Side-chain substitutions in a minibinder against a Bacillota phospholipase

The target is a phospholipase from Bacillota, possibly a single domain of it.

Target sequence: MASKKRKTRCIFPGYKWCGPGCSGPGAPINQVDSCCMRHDKCLDSGRSKCQCDREFLRCLEPHINRYSESGKTAALIYDVMKLRTAFTCSGRKH

Starting binder sequence: LSANLRRFAEIMLRAFGASEEDLDGETERLIRRIYRRFLEMNGLSEDDPERVDDKFREFIENFANQ

Folding the sequences together gives this model.
């Protein structure tokens, strides 16, 4: 058997759209997952990564909180993407 | 920065094509917050830094390849 068994690519348990290679199918499980779905679709549409990432941050921000699992998930994703956009959207080469 | 946090920051900066010269106070504060949240969500302890580093490399490499 030359091919390996497909790996789970959704790094957040239960999520359908959040994470690399995590692109459905199915309805998002919550509002944070909906933001991930819109981000995945933005990237597939041919729009710039920087623009898609900025829209993703805007979508996530109202869902961030320290009390719910989805709010904590949003907080982690937001902070990682915010850091990424600070370097990739500025056009700096390092 | 503690030794653990410094390594965490270096892994993240490398993944995004940045260097320590790009760190400022806001970036450092953000990296500290990511570190704490990552440990909490993954049930990781600072007492096992090799495990933390291994899990984080796996996490951030997947994230950076989007």
């Amino acid at each position: 058997m030359a091919s390996k068994k497909r790996k789970t690519r959704c790094i957040f348990p239960g999520y359908k759209w959040c994470g690399p290679g995590c692109s459905g199918p199915g309805a998002p499980i919550n509002q944070v997952d909906s933001c991930c779905m819109r981000h995945d679709k933005c990237l597939d549409s041919g729009r710039s990564k920087c623009q898609c990432d900025r829209e993703f941050l805007r979508c996530l921000e109202p869902h961030i909180n320290r009390y719910s699992e989805s709010g904590k998930t949003a907080a982690l994703i937001y902070d990682v993407m915010k850091l990424r956009t600070a370097f990739t959207c500025s056009g700096r080469k390092h | 920065l503690s030794a653990n946090l410094r390594r965490f920051a270096e892994i993240m900066l490398r993944a995004f094509g940045a260097s320590e010269e790009d760190l400022d106070g806001e970036t450092e504060r953000l990296i500290r917050r990511i570190y704490r949240r990552f440990l909490e969500m993954n049930g990781l302890s600072e007492d096992d830094p090799e495990r933390v580093d291994d899990k984080f490399r796996e996490f951030i490499e997947n994230f950076a390849n989007q």

Every structure and every change in binding described here comes from prediction, not measurement.

1. The first candidate makes two substitutions in the binder's second helix, L30W and R37W, and the modelled interface deteriorates sharply. In the starting design, Leu30 lies against the target's Asp79, Lys82 and Leu83, while Arg37 forms a salt bridge with target Asp79 and a hydrogen bond to the backbone of target Ala75. With both tryptophans, the binder cannot be placed reliably on the target. The rings may be too bulky, but neither can be blamed alone. The starting sequence remains the working design.

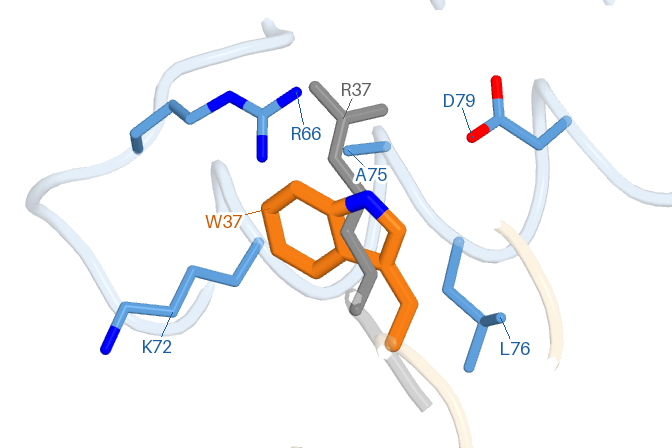
R37W beside target Lys72, Ala75, Leu76 and Asp79, with the old side chain gray, the new one orange and the target's residues blue. Each close-up shows one of several predicted models, with close polar atoms joined by dashes; the text goes by what most predictions agree on, which may be fewer bonds.

2. F63V, in the third helix, is predicted to be neutral. The binder's Phe63 touches target Ile77, Val80 and Met81, of which the shorter valine reaches only Val80. A backbone hydrogen bond to target Arg84 survives, and the ring's extra reach appears dispensable. The working design keeps Phe63.

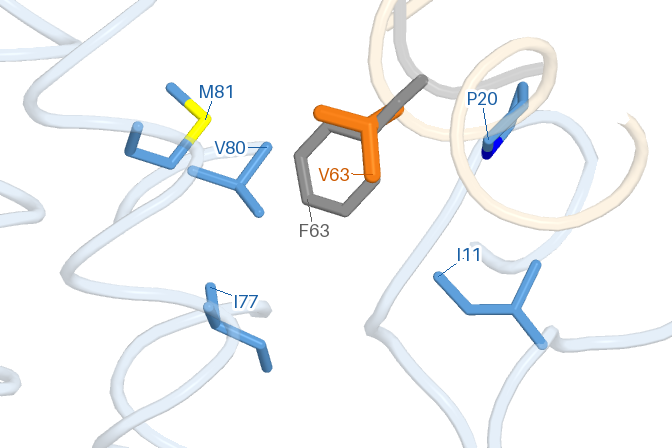
F63V with target Ile77, Val80 and Met81.

3. With R33K, in the second helix, the modelled interaction is essentially unchanged. The binder's Arg33 makes a salt bridge with target Asp79, whereas lysine keeps the positive charge but only grazes that residue. This particular bridge seems to contribute little, and Arg33 stays.

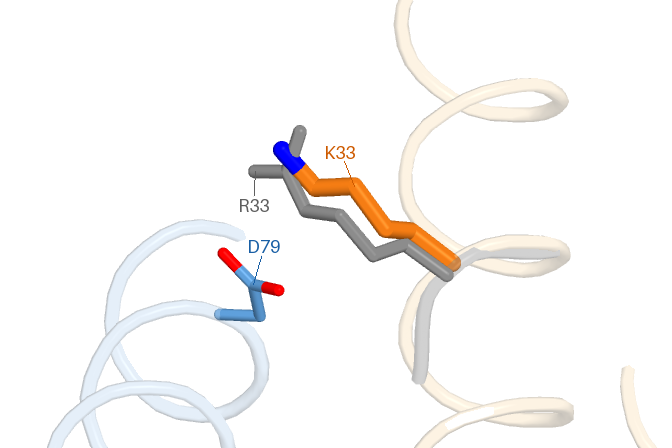
R33K with target Asp79.

4. Pairing R37S with F63V has a neutral predicted effect. Serine gives up the arginine's bonds to target Ala75 and Asp79 and just brushes target Leu76, while valine again keeps target Val80 and Arg84 as partners. Elsewhere, binder Glu58 gains a salt bridge with target Arg9, and hydrogen bonds near the binder's C-terminus rearrange. Either Arg37 is dispensable or these shifts offset its loss. Neither substitution is kept.

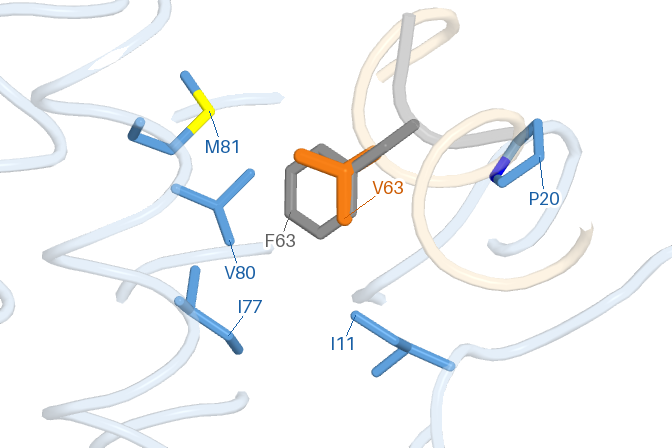
F63V, made together with R37S, near target Ile77, Val80 and Met81.

5. D22E, in the loop between the first two helices, leaves the modelled interface about as it was. Both acidic side chains rest against target Phe87, so the added methylene group changes neither charge nor partner. The working design retains Asp22.

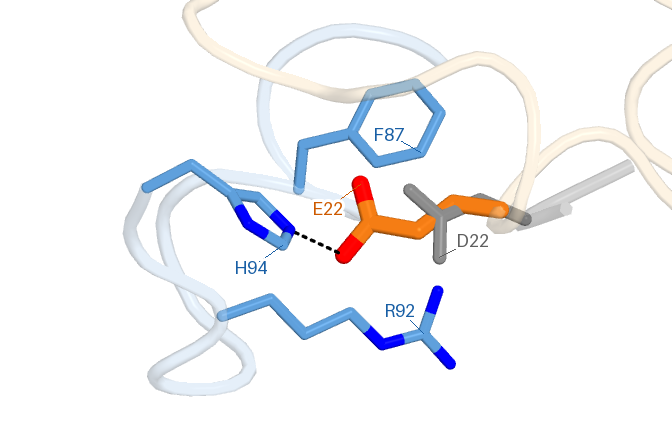
D22E with target Phe87, Arg92 and His94.

6. The next candidate carries F63W and is predicted to be neutral. Tryptophan keeps the phenylalanine's contacts and extends to target Phe12 and Gly19. Binder Ile60 also meets target Val80, while binder Gln66 loses its backbone hydrogen bond to target Lys49. Touching more of the target does not necessarily improve a design, and the substitution is set aside.

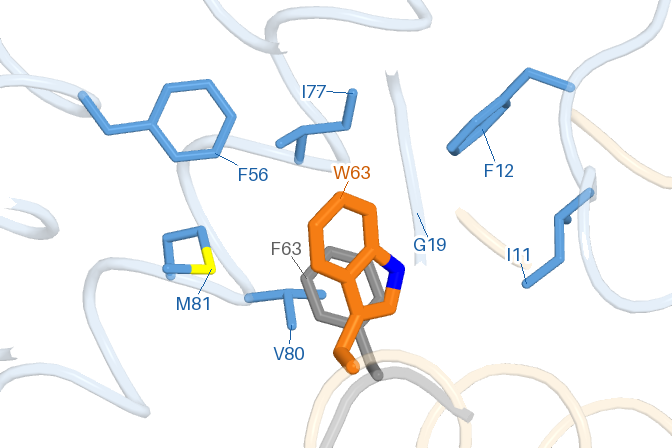
F63W among target Phe12, Gly19, Ile77, Val80 and Met81.

7. With A18G, in the loop after the first helix, the modelled interaction gets stronger. The binder's Ala18 sits against target Phe87, which glycine hardly reaches, so the contacts do not explain the gain. Glycine permits backbone angles that alanine disfavors and may let the loop settle more comfortably. A18G enters the working design.

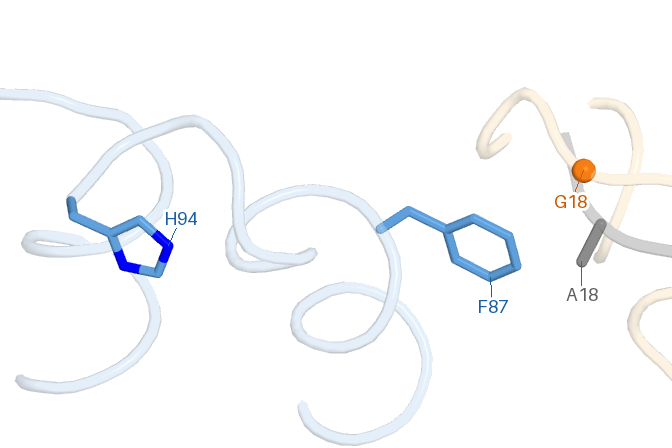
A18G with target Phe87 and His94.

8. L13V, in the first helix, is predicted to be deleterious. The binder's Leu13 presses against the ring of target Phe87, but valine makes no lasting contact with the target. Although still hydrophobic, it is probably too short to span the gap, and its beta-branched shape is less suited to a helix. Leu13 is retained.

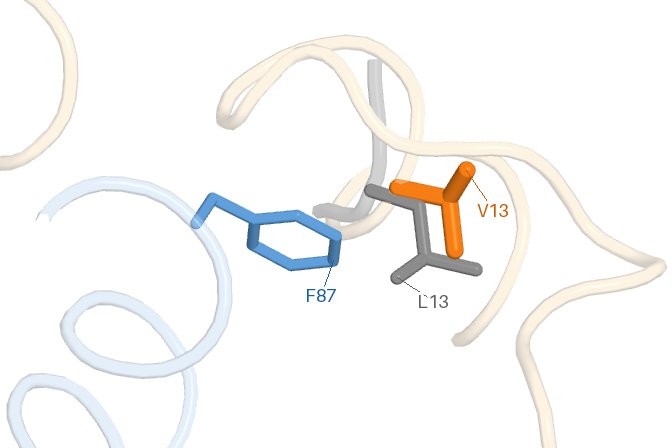
L13V with target Phe87.

9. For I34D, in the second helix, the predicted effect is strongly negative. The binder's Ile34 lies against target Asp79 and Val80, and with aspartate there, no dependable bound arrangement emerges. A likely reason is that the carboxylate would have to shed water beside a hydrophobic valine while facing another negative charge. Ile34 stays.

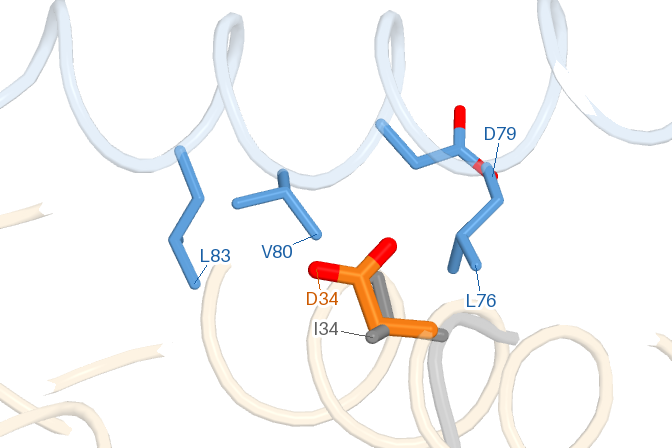
I34D among target Leu76, Asp79, Val80 and Leu83.

10. This candidate combines D22M in the loop with E58D in the third helix, and the modelled interaction gets weaker. Methionine touches target Phe87, as aspartate did. Binder Asp58 forms a salt bridge with target Arg9, which glutamate only skimmed. Among other shifts, binder Phe16 loses contact with target Leu83. That loss may matter, but the effects of the two substitutions cannot be separated, and both are dropped.

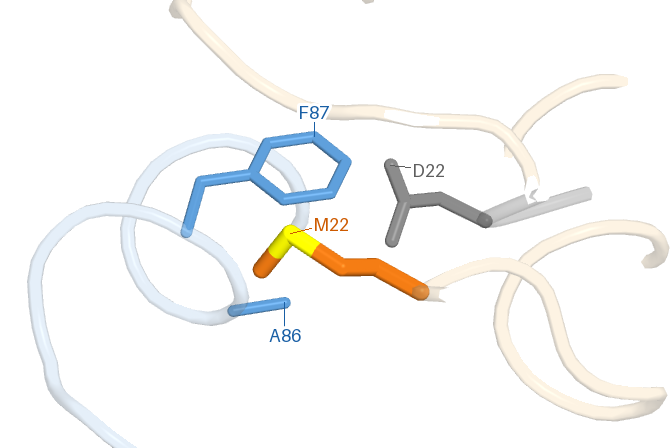
D22M with target Ala86 and Phe87.

11. D54R and N62L come together in the third helix, and the modelled interface improves. Binder position 54 has no stable contact with the target before or after. Binder Asn62 touches only target Pro20, whereas leucine also reaches target Arg9 and Ile11. Elsewhere, binder Ile34 and Ile60 pick up target Leu83 and Val80, respectively, and binder Phe59 leaves target Phe12. Better hydrophobic coverage of the target's loops is a plausible cause, though the charge reversal at position 54 could also contribute. Both substitutions join A18G in the working design.

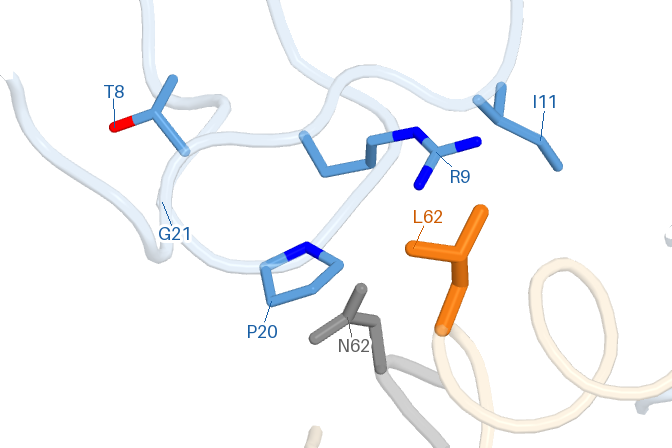
N62L with target Arg9, Ile11 and Pro20.

12. F16Y, in the first helix, is predicted to be highly deleterious. The binder's Phe16 nestles among target Val80, Leu83, Arg84 and Phe87, and tyrosine keeps all of these but Val80. Binder Ile60 and Phe63 also part from target Val80 and Met81, respectively. The added hydroxyl probably fits poorly in this largely nonpolar site, where burying it would be costly and could disturb neighboring side chains. Phe16 is kept.

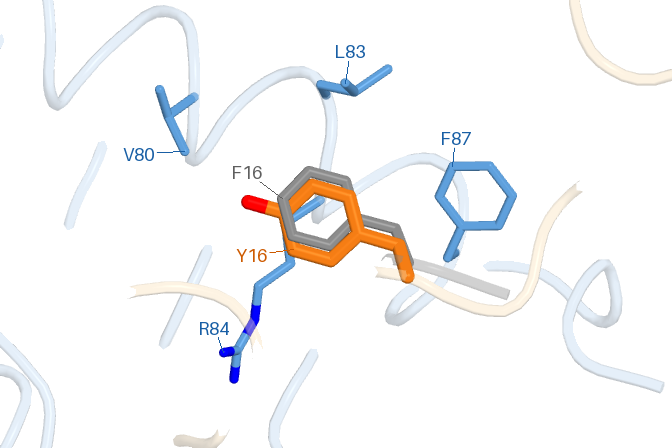
F16Y among target Val80, Leu83, Arg84 and Phe87.

13. The predicted effect of L62V is negative. Valine holds on to target Ile11 and Pro20 but trades target Arg9 for Gly19, and binder Ile60 slips off target Val80. Hydrophobicity alone seems insufficient here: leucine's longer reach and greater preference for helices may both count. The working design keeps Leu62.

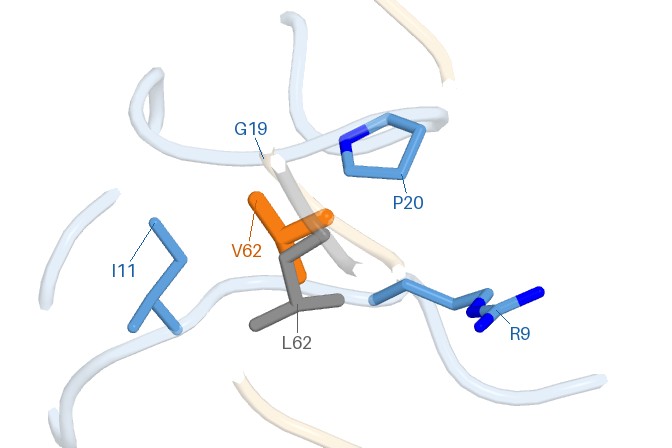
L62V with target Arg9, Ile11, Gly19 and Pro20.

14. With F38R, in the second helix, the modelled interaction gets much weaker. The binder's Phe38 only brushes target Leu76, and arginine makes fuller contact with it, but a leucine offers nothing to balance a charge. Binder Met41, Ile60 and Phe63 lose contacts while others appear. The phenylalanine may support the packing of the binder's own helices, which contacts with the target cannot establish. Phe38 stays.

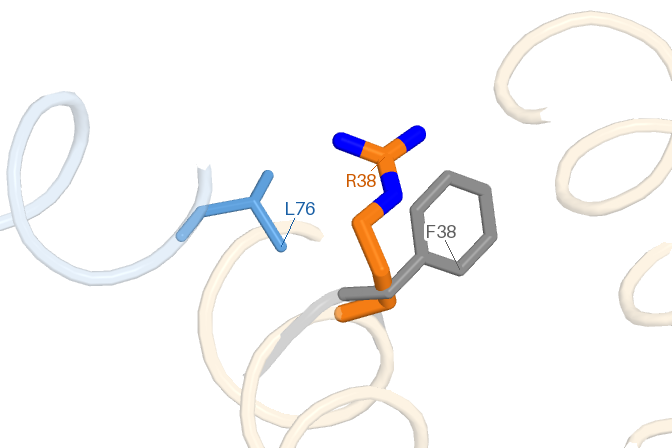
F38R with target Leu76.

15. M12A, in the first helix, is predicted to be beneficial. The binder's Met12 leans on target Leu83, which alanine scarcely touches, and binder Met41 gains contact with target Phe12. Removing a long, flexible side chain may let the rest of the surface seat better, although the contacts alone do not show this. M12A is carried forward.

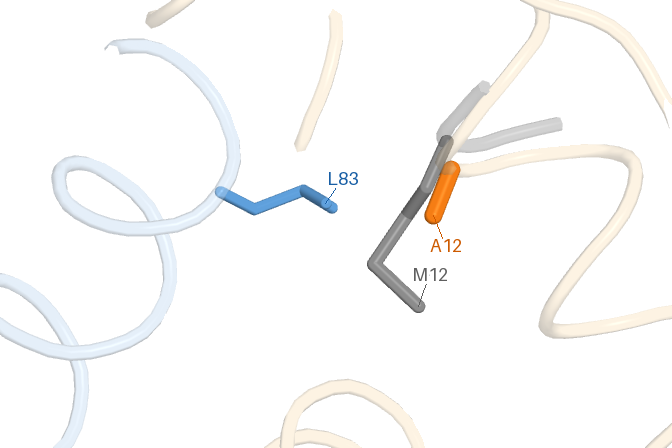
M12A with target Leu83.

16. A12R changes the same position, and the modelled interface deteriorates greatly. Alanine's faint contact with target Leu83 disappears, and arginine finds no steady partner. Binder Phe16 loses target Val80, and binder Arg33 comes close to the like-charged target Lys82. Together with the methionine result, this suggests that position 12 suits a small side chain, with positive charge perhaps a further penalty. Ala12 remains.

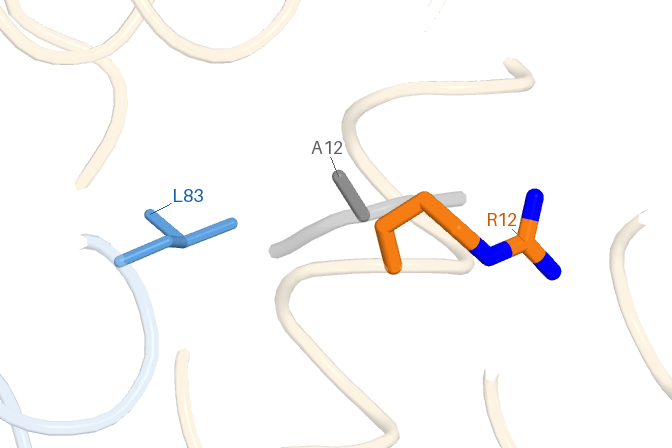
A12R with target Leu83.

17. R37M makes little difference to the modelled interaction. In the working design, Arg37 lies along target Ala75 and Leu76 and forms a salt bridge with target Asp79. Methionine touches the same residues without the bridge. As with serine earlier, the charge at this position appears unnecessary. The substitution is not adopted.

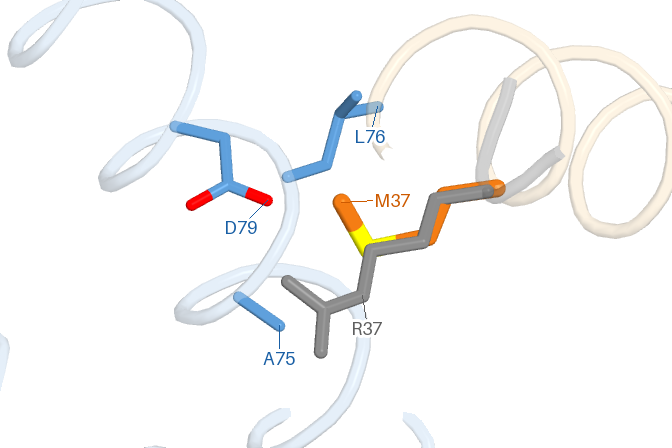
R37M with target Ala75, Leu76 and Asp79.

18. For F63Y, the predicted effect is neutral. Tyrosine keeps target Val80 and Met81 and the backbone hydrogen bond to target Arg84, while exchanging target Ile11 and Ile77 for Pro20. Binder Phe16 loses target Val80 here too, so that loss alone probably does not explain the outcomes of F16Y and A12R. Position 63 appears to accommodate the hydroxyl that position 16 cannot. The working design keeps Phe63.

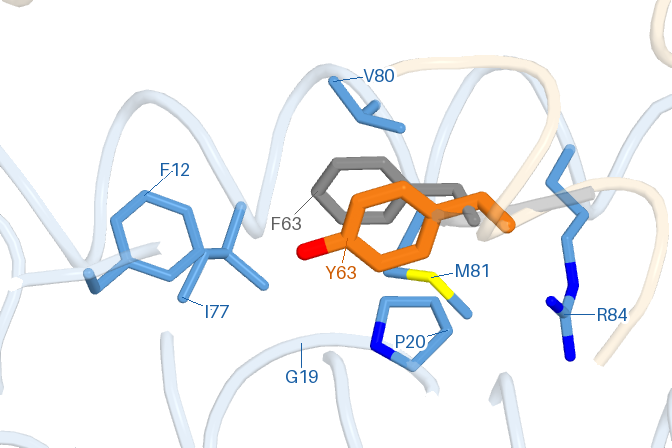
F63Y among target Pro20, Ile77, Val80, Met81 and Arg84.

The best design overall is candidate 15, which carries M12A, A18G, D54R and N62L. Its interface is modelled with confidence and is predicted to be far better than that of the starting design.

Final binder sequence: LSANLRRFAEIALRAFGGSEEDLDGETERLIRRIYRRFLEMNGLSEDDPERVDRKFREFIELFANQ

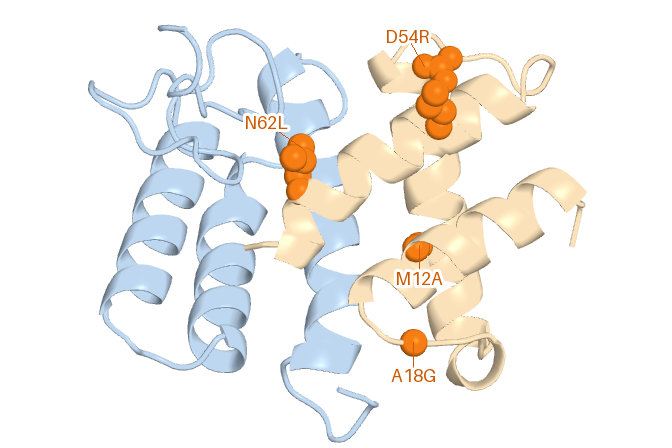
The whole final complex, with the target pale blue, the binder pale orange and the side chains that differ from the start as orange spheres.

The predictions favor a binder that covers the target's helical face, from Leu76 through Val80 and Leu83 to Phe87, with well-fitted hydrophobic side chains. On the binder, that means a leucine at 13 to reach target Phe87, phenylalanines at 16 and 38, and a nonpolar residue such as isoleucine at 34. Binder Leu30, Ile31, Met41, Phe59 and Ile60 complete this surface, though none is tested alone. Against the target's loop residues Arg9, Ile11 and Pro20, leucine is preferred to valine at binder position 62, and its advantage over asparagine is seen only together with D54R. Small residues are favored at two binder positions, alanine at 12 and glycine at 18.

Binder position 63 tolerates valine and the larger aromatics, all of which keep the backbone hydrogen bond to target Arg84, and either salt bridge to target Asp79 can be given up with little predicted cost. In the binder, the predictions argue against aspartate at 34, arginine at 12 or 38, a hydroxyl on the ring at 16, valine at 13 or 62, tryptophans at 30 and 37 together, and the pairing of D22M with E58D.